Interviewer: The starting design is a 74-residue minibinder against DNA-binding protein G5P.

Target: MANLIIEIREGDSVRTQSGTSNRTGKPYSIRKQEGWFHSKTEPYPSKVELNLADNQPPYAPGMYQIDFDQSVFVDRYNSLQLGRLQLQRQAPKEVSKAS

Starting binder: SSEPGRRFIRRQRRWARRNYGLSYEETDEVFDRMLERLLRRTGSSDFGVSLRELFRVFVEEAERFAEEKRRAAQ

Computed backbone of the complex, before any changes:
């Protein structure tokens, strides 16, 4: 698997997007952290918003790879989807400690 | 650790080799291009894209890569 890199920079802001769900009528709140993905064909990285899970701390500054396997899920219609990207630190020794 | 994700990758590698003779390294580059395209399109880490749609994007990038490779050999 090739190594698309997402960079988290020191001091990048985390912001909150909130509103009311059209489906449930309930309020929602999503924390978003700014990240930067690097392309082999461009001299400068591109911005990407990283959606954080409710209990997820912001990513620490550093370089991350996309964990494709962890980003795939089965939806409510029993269909395979690529959902919220899961990131892991570049060259991770301890990625799977939670098994 | 999702087995469906690993199966998707194996399927892409087999398909790319069968249809365009791409090596694993070349196929990994195509896979990165697919992900970059999706990231640029959405600007977000929340894709919500079926693996069928993802495969369609992969095929488009594989065709583009194969064309680039052919032109570079001229």
């Amino acid at each position: 698997m090739a190594n698309l890199i997402i960079e988290i920079r020191e001091g990048d802001s985390v912001r909150t997007q909130s509103g009311t769900s059209n489906r449930t009528g309930k309020p929602y709140s999503i924390r978003k952290q700014e990240g930067w993905f690097h392309s082999k064909t461009e001299p400068y990285p591109s911005k990407v918003e990283l959606n954080l899970a409710d209990n997820q701390p912001p990513y620490a500054p550093g370089m991350y790879q996309i964990d494709f396997d962890q980003s795939v899920f089965v939806d409510r219609y029993n269909s395979l989807q690529l959902g919220r990207l899961q990131l892991q630190r570049q060259a991770p020794k301890e990625v799977s400690k939670a098994s | 650790s999702s087995e469906p994700g690993r199966r998707f990758i194996r399927r892409q590698r087999r398909w790319a080799r069968r249809n365009y003779g791409l090596s694993y390294e070349e196929t990994d580059e195509v896979f990165d291009r697919m992900l970059e395209r999706l990231l640029r399109r959405t600007g977000s880490s929340d894709f919500g894209v079926s693996l069928r749609e993802l495969f369609r994007v992969f095929v488009e990038e594989a065709e583009r890569f194969a064309e680039e490779k052919r032109r570079a050999a001229q």

How does it sit?

Designer: The binder's first two helices cover the target's N-terminus, Phe37 and Phe68. A loop and short strand, binder residues 43 to 50, make backbone hydrogen bonds with the target's Glu49 and its stretch from Gln81 to Leu85. The third helix meets the target's Leu80 and Leu82. Every structure here, and every gain, loss or tie, is computed rather than measured.

Interviewer: The first trial is E36L. The binder's Glu36 lies against the target's Leu4 and Phe37 and hydrogen-bonds to Ser39. What happens?

Designer: The modelled interface deteriorates. Leucine keeps the target's Phe37 and reaches Glu42, but loses Leu4 and Ser39. Its side chain cannot hydrogen-bond, which probably matters at this partly polar site.

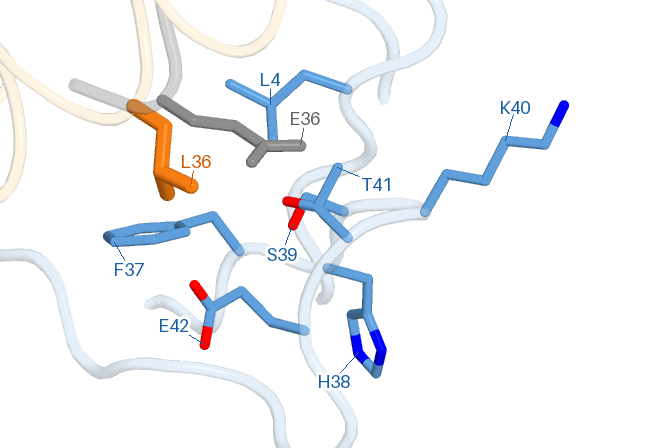
E36L beside target Leu4, Phe37, Ser39 and Glu42, with the old side chain gray, the new one orange and target residues blue. These views use one predicted model apiece and draw its polar contacts as dashes; the text follows the consensus of the predictions, so the two can differ.

Interviewer: What about R13G+L39F? The binder's Arg13 grazes the target's Met1, and Leu39 rests against the target's Phe37.

Designer: The modelled interface deteriorates sharply, and the binder has no reliable placement from which to read contacts. Glycine may weaken the first helix, or phenylalanine may crowd its site; the pair doesn't separate these possibilities.

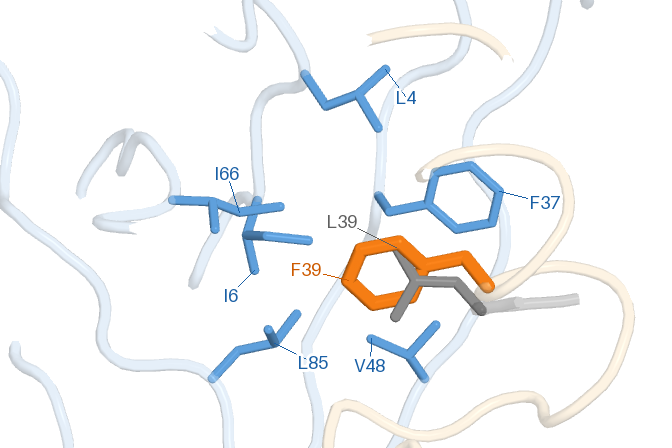
L39F with target Leu4, Phe37, Val48 and Leu85.

Interviewer: Next is F47L. In the binder's loop, Phe47 touches the target's Leu82 and Leu85 and makes a backbone hydrogen bond to Gly83.

Designer: This improves the modelled interface and becomes the incumbent, the design that further edits build on. Leu47 keeps both target leucines, although the Gly83 bond drops out, as does the contact between binder Ser45 and target Leu85. The contacts don't explain the gain; perhaps a smaller aliphatic side chain fits more comfortably.

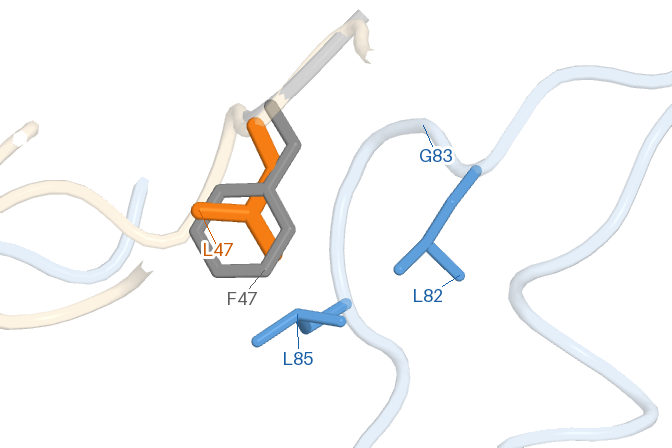
F47L with target Leu82, Gly83 and Leu85.

Interviewer: And F31I+D46N? The binder's Phe31 contacts the target's Ala2 and Phe68, while Asp46 hydrogen-bonds to target Asn51 and forms a salt bridge with Arg84.

Designer: There is a large deterioration in the modelled interface. Ile31 loses hold of the target. Asn46 still touches target Asn51, but without the hydrogen bond or salt bridge. Losing either the aromatic reach or the negative charge could be responsible.

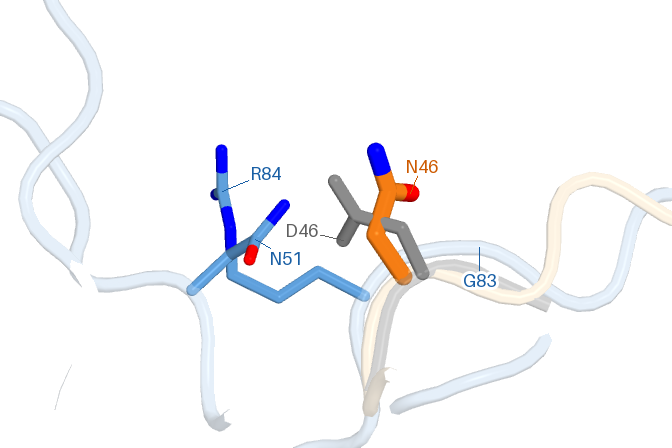
D46N with target Asn51, Gly83 and Arg84.

Interviewer: Consider R6L+L39Q. The binder's Arg6 has a backbone hydrogen bond with target Asp69, and Leu39 now touches both Phe37 and Leu85 on the target.

Designer: The modelled interface deteriorates badly. Leu6 keeps the Asp69 bond, while Gln39 stays by target Phe37 and trades Leu85 for Val48. A polar amide probably suits these hydrophobic neighbours poorly, though removing a positive charge near Asp69 may also contribute.

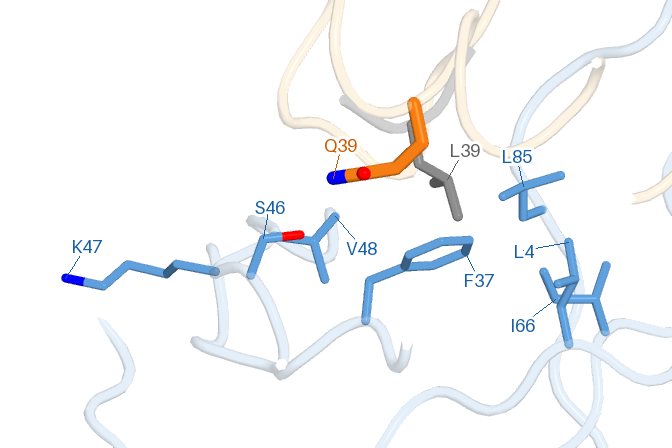
L39Q with target Phe37, Val48 and Leu85.

Interviewer: How does S50Y+L54Y fare? The binder's Ser50 has a backbone hydrogen bond with target Gln81, and Leu54 sits against target Phe68 and Leu82.

Designer: Here the modelled interface deteriorates steeply. Tyr50 hydrogen-bonds to the target's Asp75 and touches Ser79 and Gln81, but loses the backbone bond. Tyr54 retains only Leu82, and binder Asp46 lets go of target Asn51. The bulky rings may be shifting the binder's strand and loop.

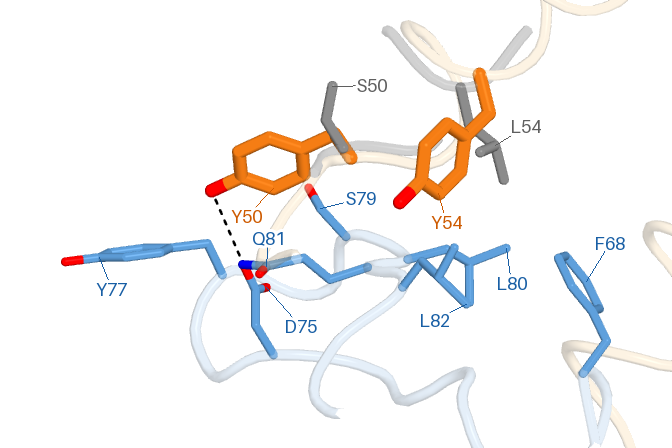
S50Y+L54Y with target Phe68, Asp75, Ser79, Gln81 and Leu82.

Interviewer: Then comes S1R+L47F. The binder's Ser1 brushes target Gln70, and Leu47 contacts target Leu82 and Leu85.

Designer: The modelled interface deteriorates. Arg1 finds no lasting partner, while Phe47 touches both leucines and restores the backbone bond to target Gly83. The result agrees with the earlier preference for leucine at 47, although the arginine's share is unknown.

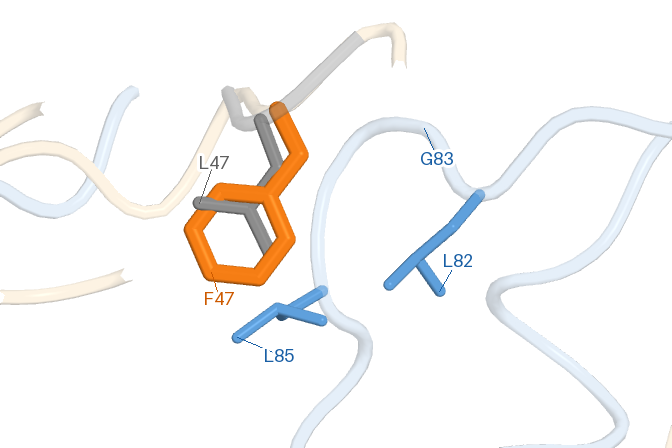
L47F with target Leu82, Gly83 and Leu85.

Interviewer: What does L51F do? Leu51, in the binder's third helix, meets target Leu80 through both packing and a backbone hydrogen bond.

Designer: The modelled interface holds about level, so the incumbent stays. Phe51 keeps those interactions and adds the target's Val72 and Gln81, while binder Val49 loses its packing against target Leu82. There seems to be room for a ring, but no net reward.

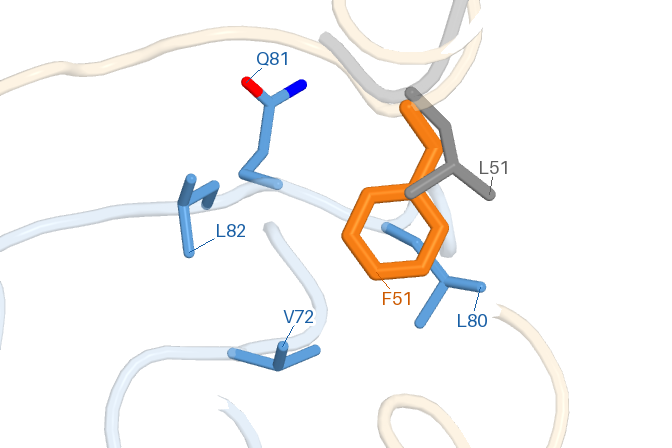
L51F with target Val72, Leu80, Gln81 and Leu82.

Interviewer: Now L39I+L47N. The binder's Leu39 touches target Phe37 and Leu85, and Leu47 touches target Leu82 and Leu85.

Designer: The pair makes the modelled interface deteriorate severely. Ile39 keeps its partners, whereas Asn47 only skims Leu82. I suspect the small polar residue leaves the target's leucines poorly covered, but isoleucine's different branching could matter too.

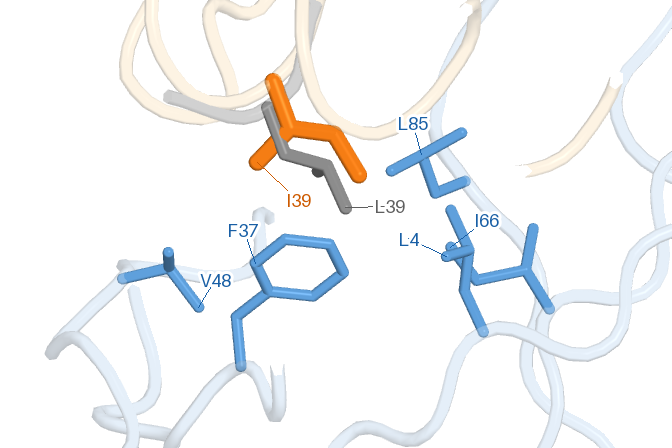
L39I with target Leu4, Phe37, Val48 and Leu85.

Interviewer: And F8P+F31M? Both binder phenylalanines contact the target's Phe68, and Phe31 also reaches Ala2.

Designer: The modelled interface deteriorates. Pro8 is out of contact, Met31 keeps only Ala2, and binder Leu54 also loses target Phe68. Dismantling that hydrophobic cluster is a likely cause, and proline may additionally distort the first helix.

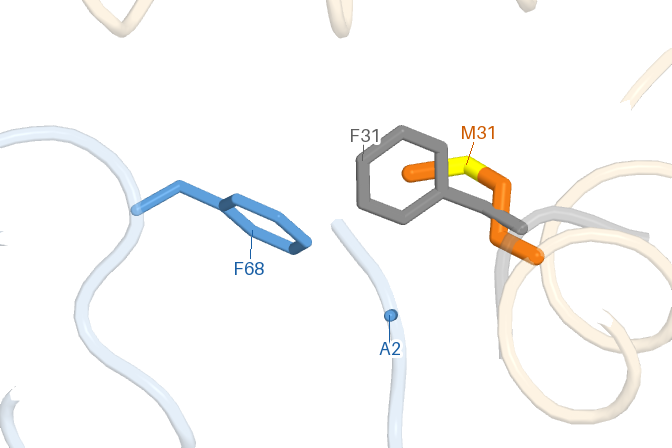
F31M with target Ala2 and Phe68.

Interviewer: Take E3S+S45Q. The binder's Glu3 has no consistent partner. Ser45 hydrogen-bonds to the backbone of target Glu49, Asn51 and Leu85, and touches Leu50.

Designer: The modelled interface improves, and both edits join the incumbent. Ser3 hydrogen-bonds to target Asp69, where glutamate would have brought a like charge. Gln45 keeps serine's interactions, nestles against target Arg84 and Leu85, and adds hydrogen bonds to Tyr59 and the Leu85 backbone. Its longer reach plausibly anchors the loop, but neither edit can be credited alone.

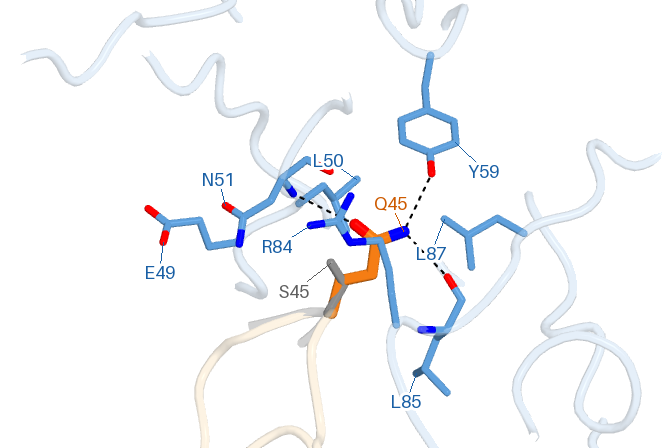
S45Q with target Glu49, Leu50, Asn51, Tyr59, Arg84 and Leu85.

Interviewer: What about F8W+E29S? The binder's Phe8 leans on target Phe68, and Glu29 forms a salt bridge with target Lys40.

Designer: The modelled interface is essentially unchanged, and neither edit is kept. Trp8 still meets Phe68, although binder Phe31 no longer does, and Ser29 gives up the salt bridge. That bridge appears dispensable, unless tryptophan compensates for it.

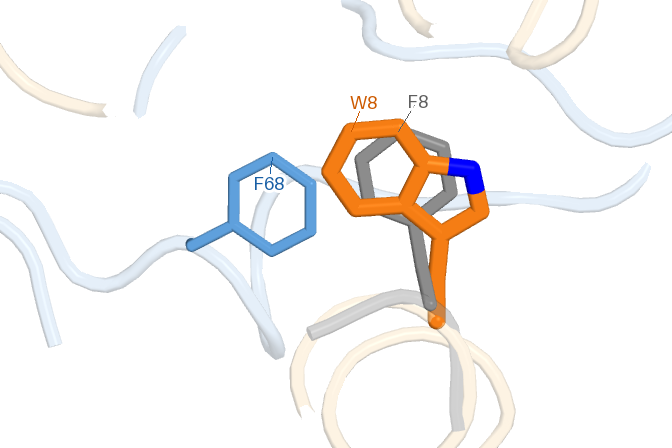
F8W with target Phe68.

Interviewer: Next, S44D. The binder's Ser44 has only glancing contact with target Val48, Glu49 and Asn51.

Designer: Little changes in the modelled interface, so serine stays. Asp44 gains a salt bridge with target Lys32 and a hydrogen bond to Asn51, but sits near the negatively charged Glu49. Attraction and repulsion may cancel.

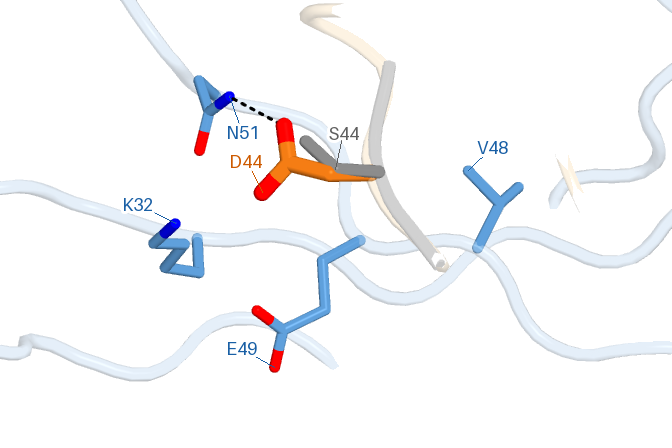
S44D with target Lys32, Val48, Glu49 and Asn51.

Interviewer: And E29K, at the binder glutamate that pairs with target Lys40?

Designer: With this edit the modelled interface deteriorates. Lys29 has no stable contact, and the binder's Ile9 and Arg40 lose the target's Met1 and Phe37, respectively. Since serine is tolerated here alongside F8W, a positive charge facing Lys40 is a likelier problem than the missing bridge alone.

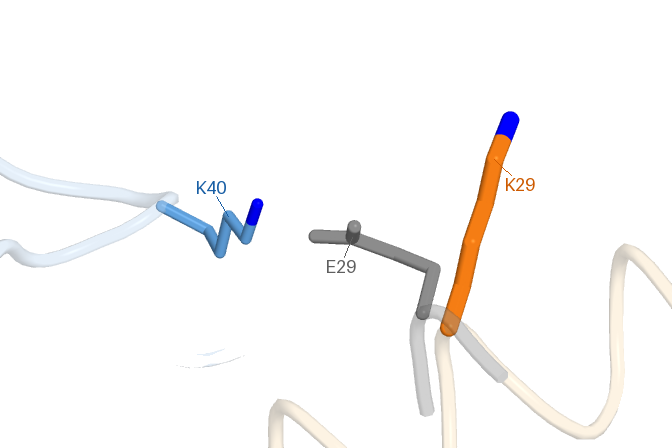
E29K with target Lys40.

Interviewer: How about L47Y? In the incumbent, Leu47 touches target Leu82 and Leu85 and has a backbone hydrogen bond to Gly83.

Designer: The modelled interface deteriorates drastically. Tyr47 hardly reaches either leucine. Binder Gly43 loses its backbone bond to target Glu49, and Gln45 loses its Tyr59 bond and the backbone pairing with Leu85. A large ring with a polar tip apparently fits badly and unseats the loop.

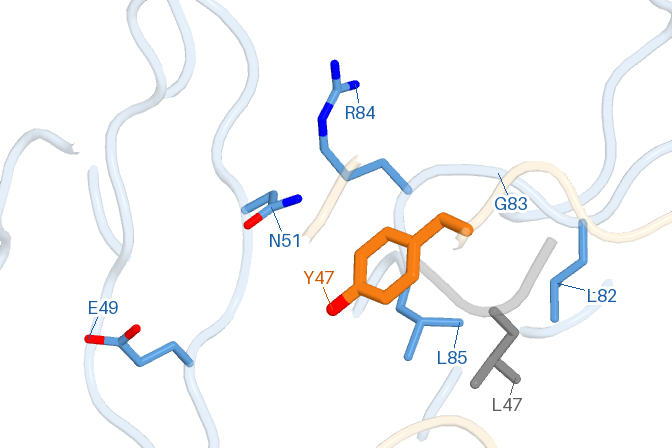
L47Y with target Glu49, Leu82, Gly83 and Leu85.

Interviewer: Then V49E+L54I. The binder's Val49 meets target Leu82 through backbone hydrogen bonding and packing, and Leu54 contacts target Phe68 and Leu82.

Designer: The result is a deterioration in the modelled interface. Glu49 on the binder scarcely touches Leu82 and loses the backbone pairing, while Ile54 no longer reaches Phe68. Charge beside a hydrophobic residue and altered branching in the helix are both plausible causes.

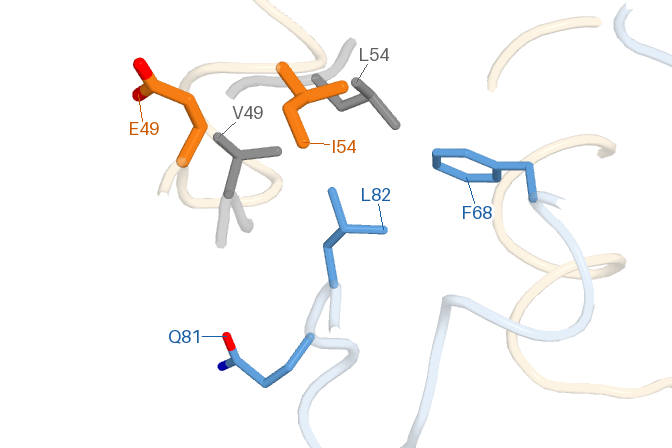
V49E+L54I with target Phe68, Gln81 and Leu82.

Interviewer: And Q12A+V49I? The binder's Gln12 makes no regular target contact, and Val49 again starts paired with target Leu82.

Designer: The modelled interface improves, and the incumbent takes both edits. Ala12 stays clear of the target, Ile49 preserves valine's interactions, and binder Arg6 regains a backbone bond with target Asp69. The contacts offer little explanation. Isoleucine may fill the space by Leu82 better, or alanine may steady the first helix.

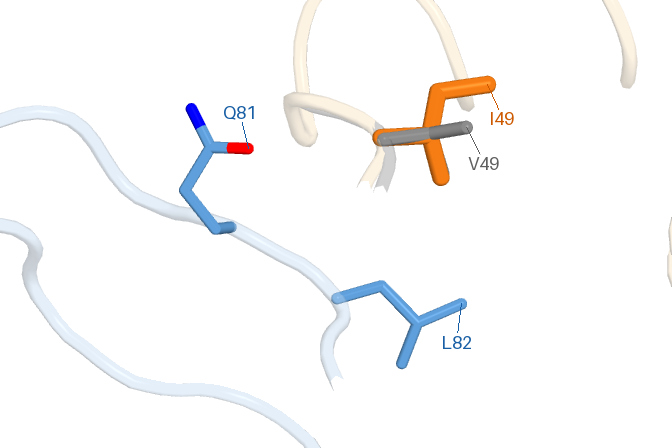
V49I with target Gln81 and Leu82.

Interviewer: Which design comes out best overall?

Designer: The one carrying E3S+Q12A+S45Q+F47L+V49I. Its modelled interface is greatly improved over the start and is predicted with confidence.

Final binder: SSSPGRRFIRRARRWARRNYGLSYEETDEVFDRMLERLLRRTGSQDLGISLRELFRVFVEEAERFAEEKRRAAQ

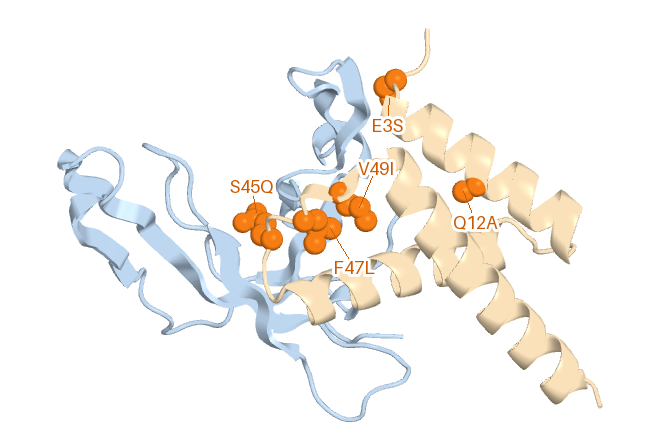
The whole final complex, with the target pale blue, the binder pale orange and side chains that differ from the start as orange spheres.

Interviewer: What does this target want from a binder?

Designer: The predictions favor a loop and strand that keep their backbone bonds to the target's Glu49 and its stretch from Leu80 to Leu85. The clearest preference is leucine at binder position 47, against target Leu82 and Leu85. The best design surrounds it with a long hydrogen-bonding glutamine at 45, an aspartate at 46 facing target Arg84, and an aliphatic isoleucine at 49, though those choices rest on paired edits.

On the binder's helices, the predictions favor aromatics at 8 and 31 and leucine at 54 around target Phe68, plus leucine at 39 by target Phe37, again judging from pairs. Position 51 accepts leucine or phenylalanine. Glutamate at 36 suits target Ser39, and serine at 3 appears to suit target Asp69.

They argue against aromatic rings at binder position 47, leucine at 36 and a positive charge at 29. Less certainly, they disfavor polar side chains at 39, 47 or 49, tyrosines at 50 and 54, and glycine or proline substitutions in the first helix. Extra contacts alone, as at 44 and 51, bring no predicted gain.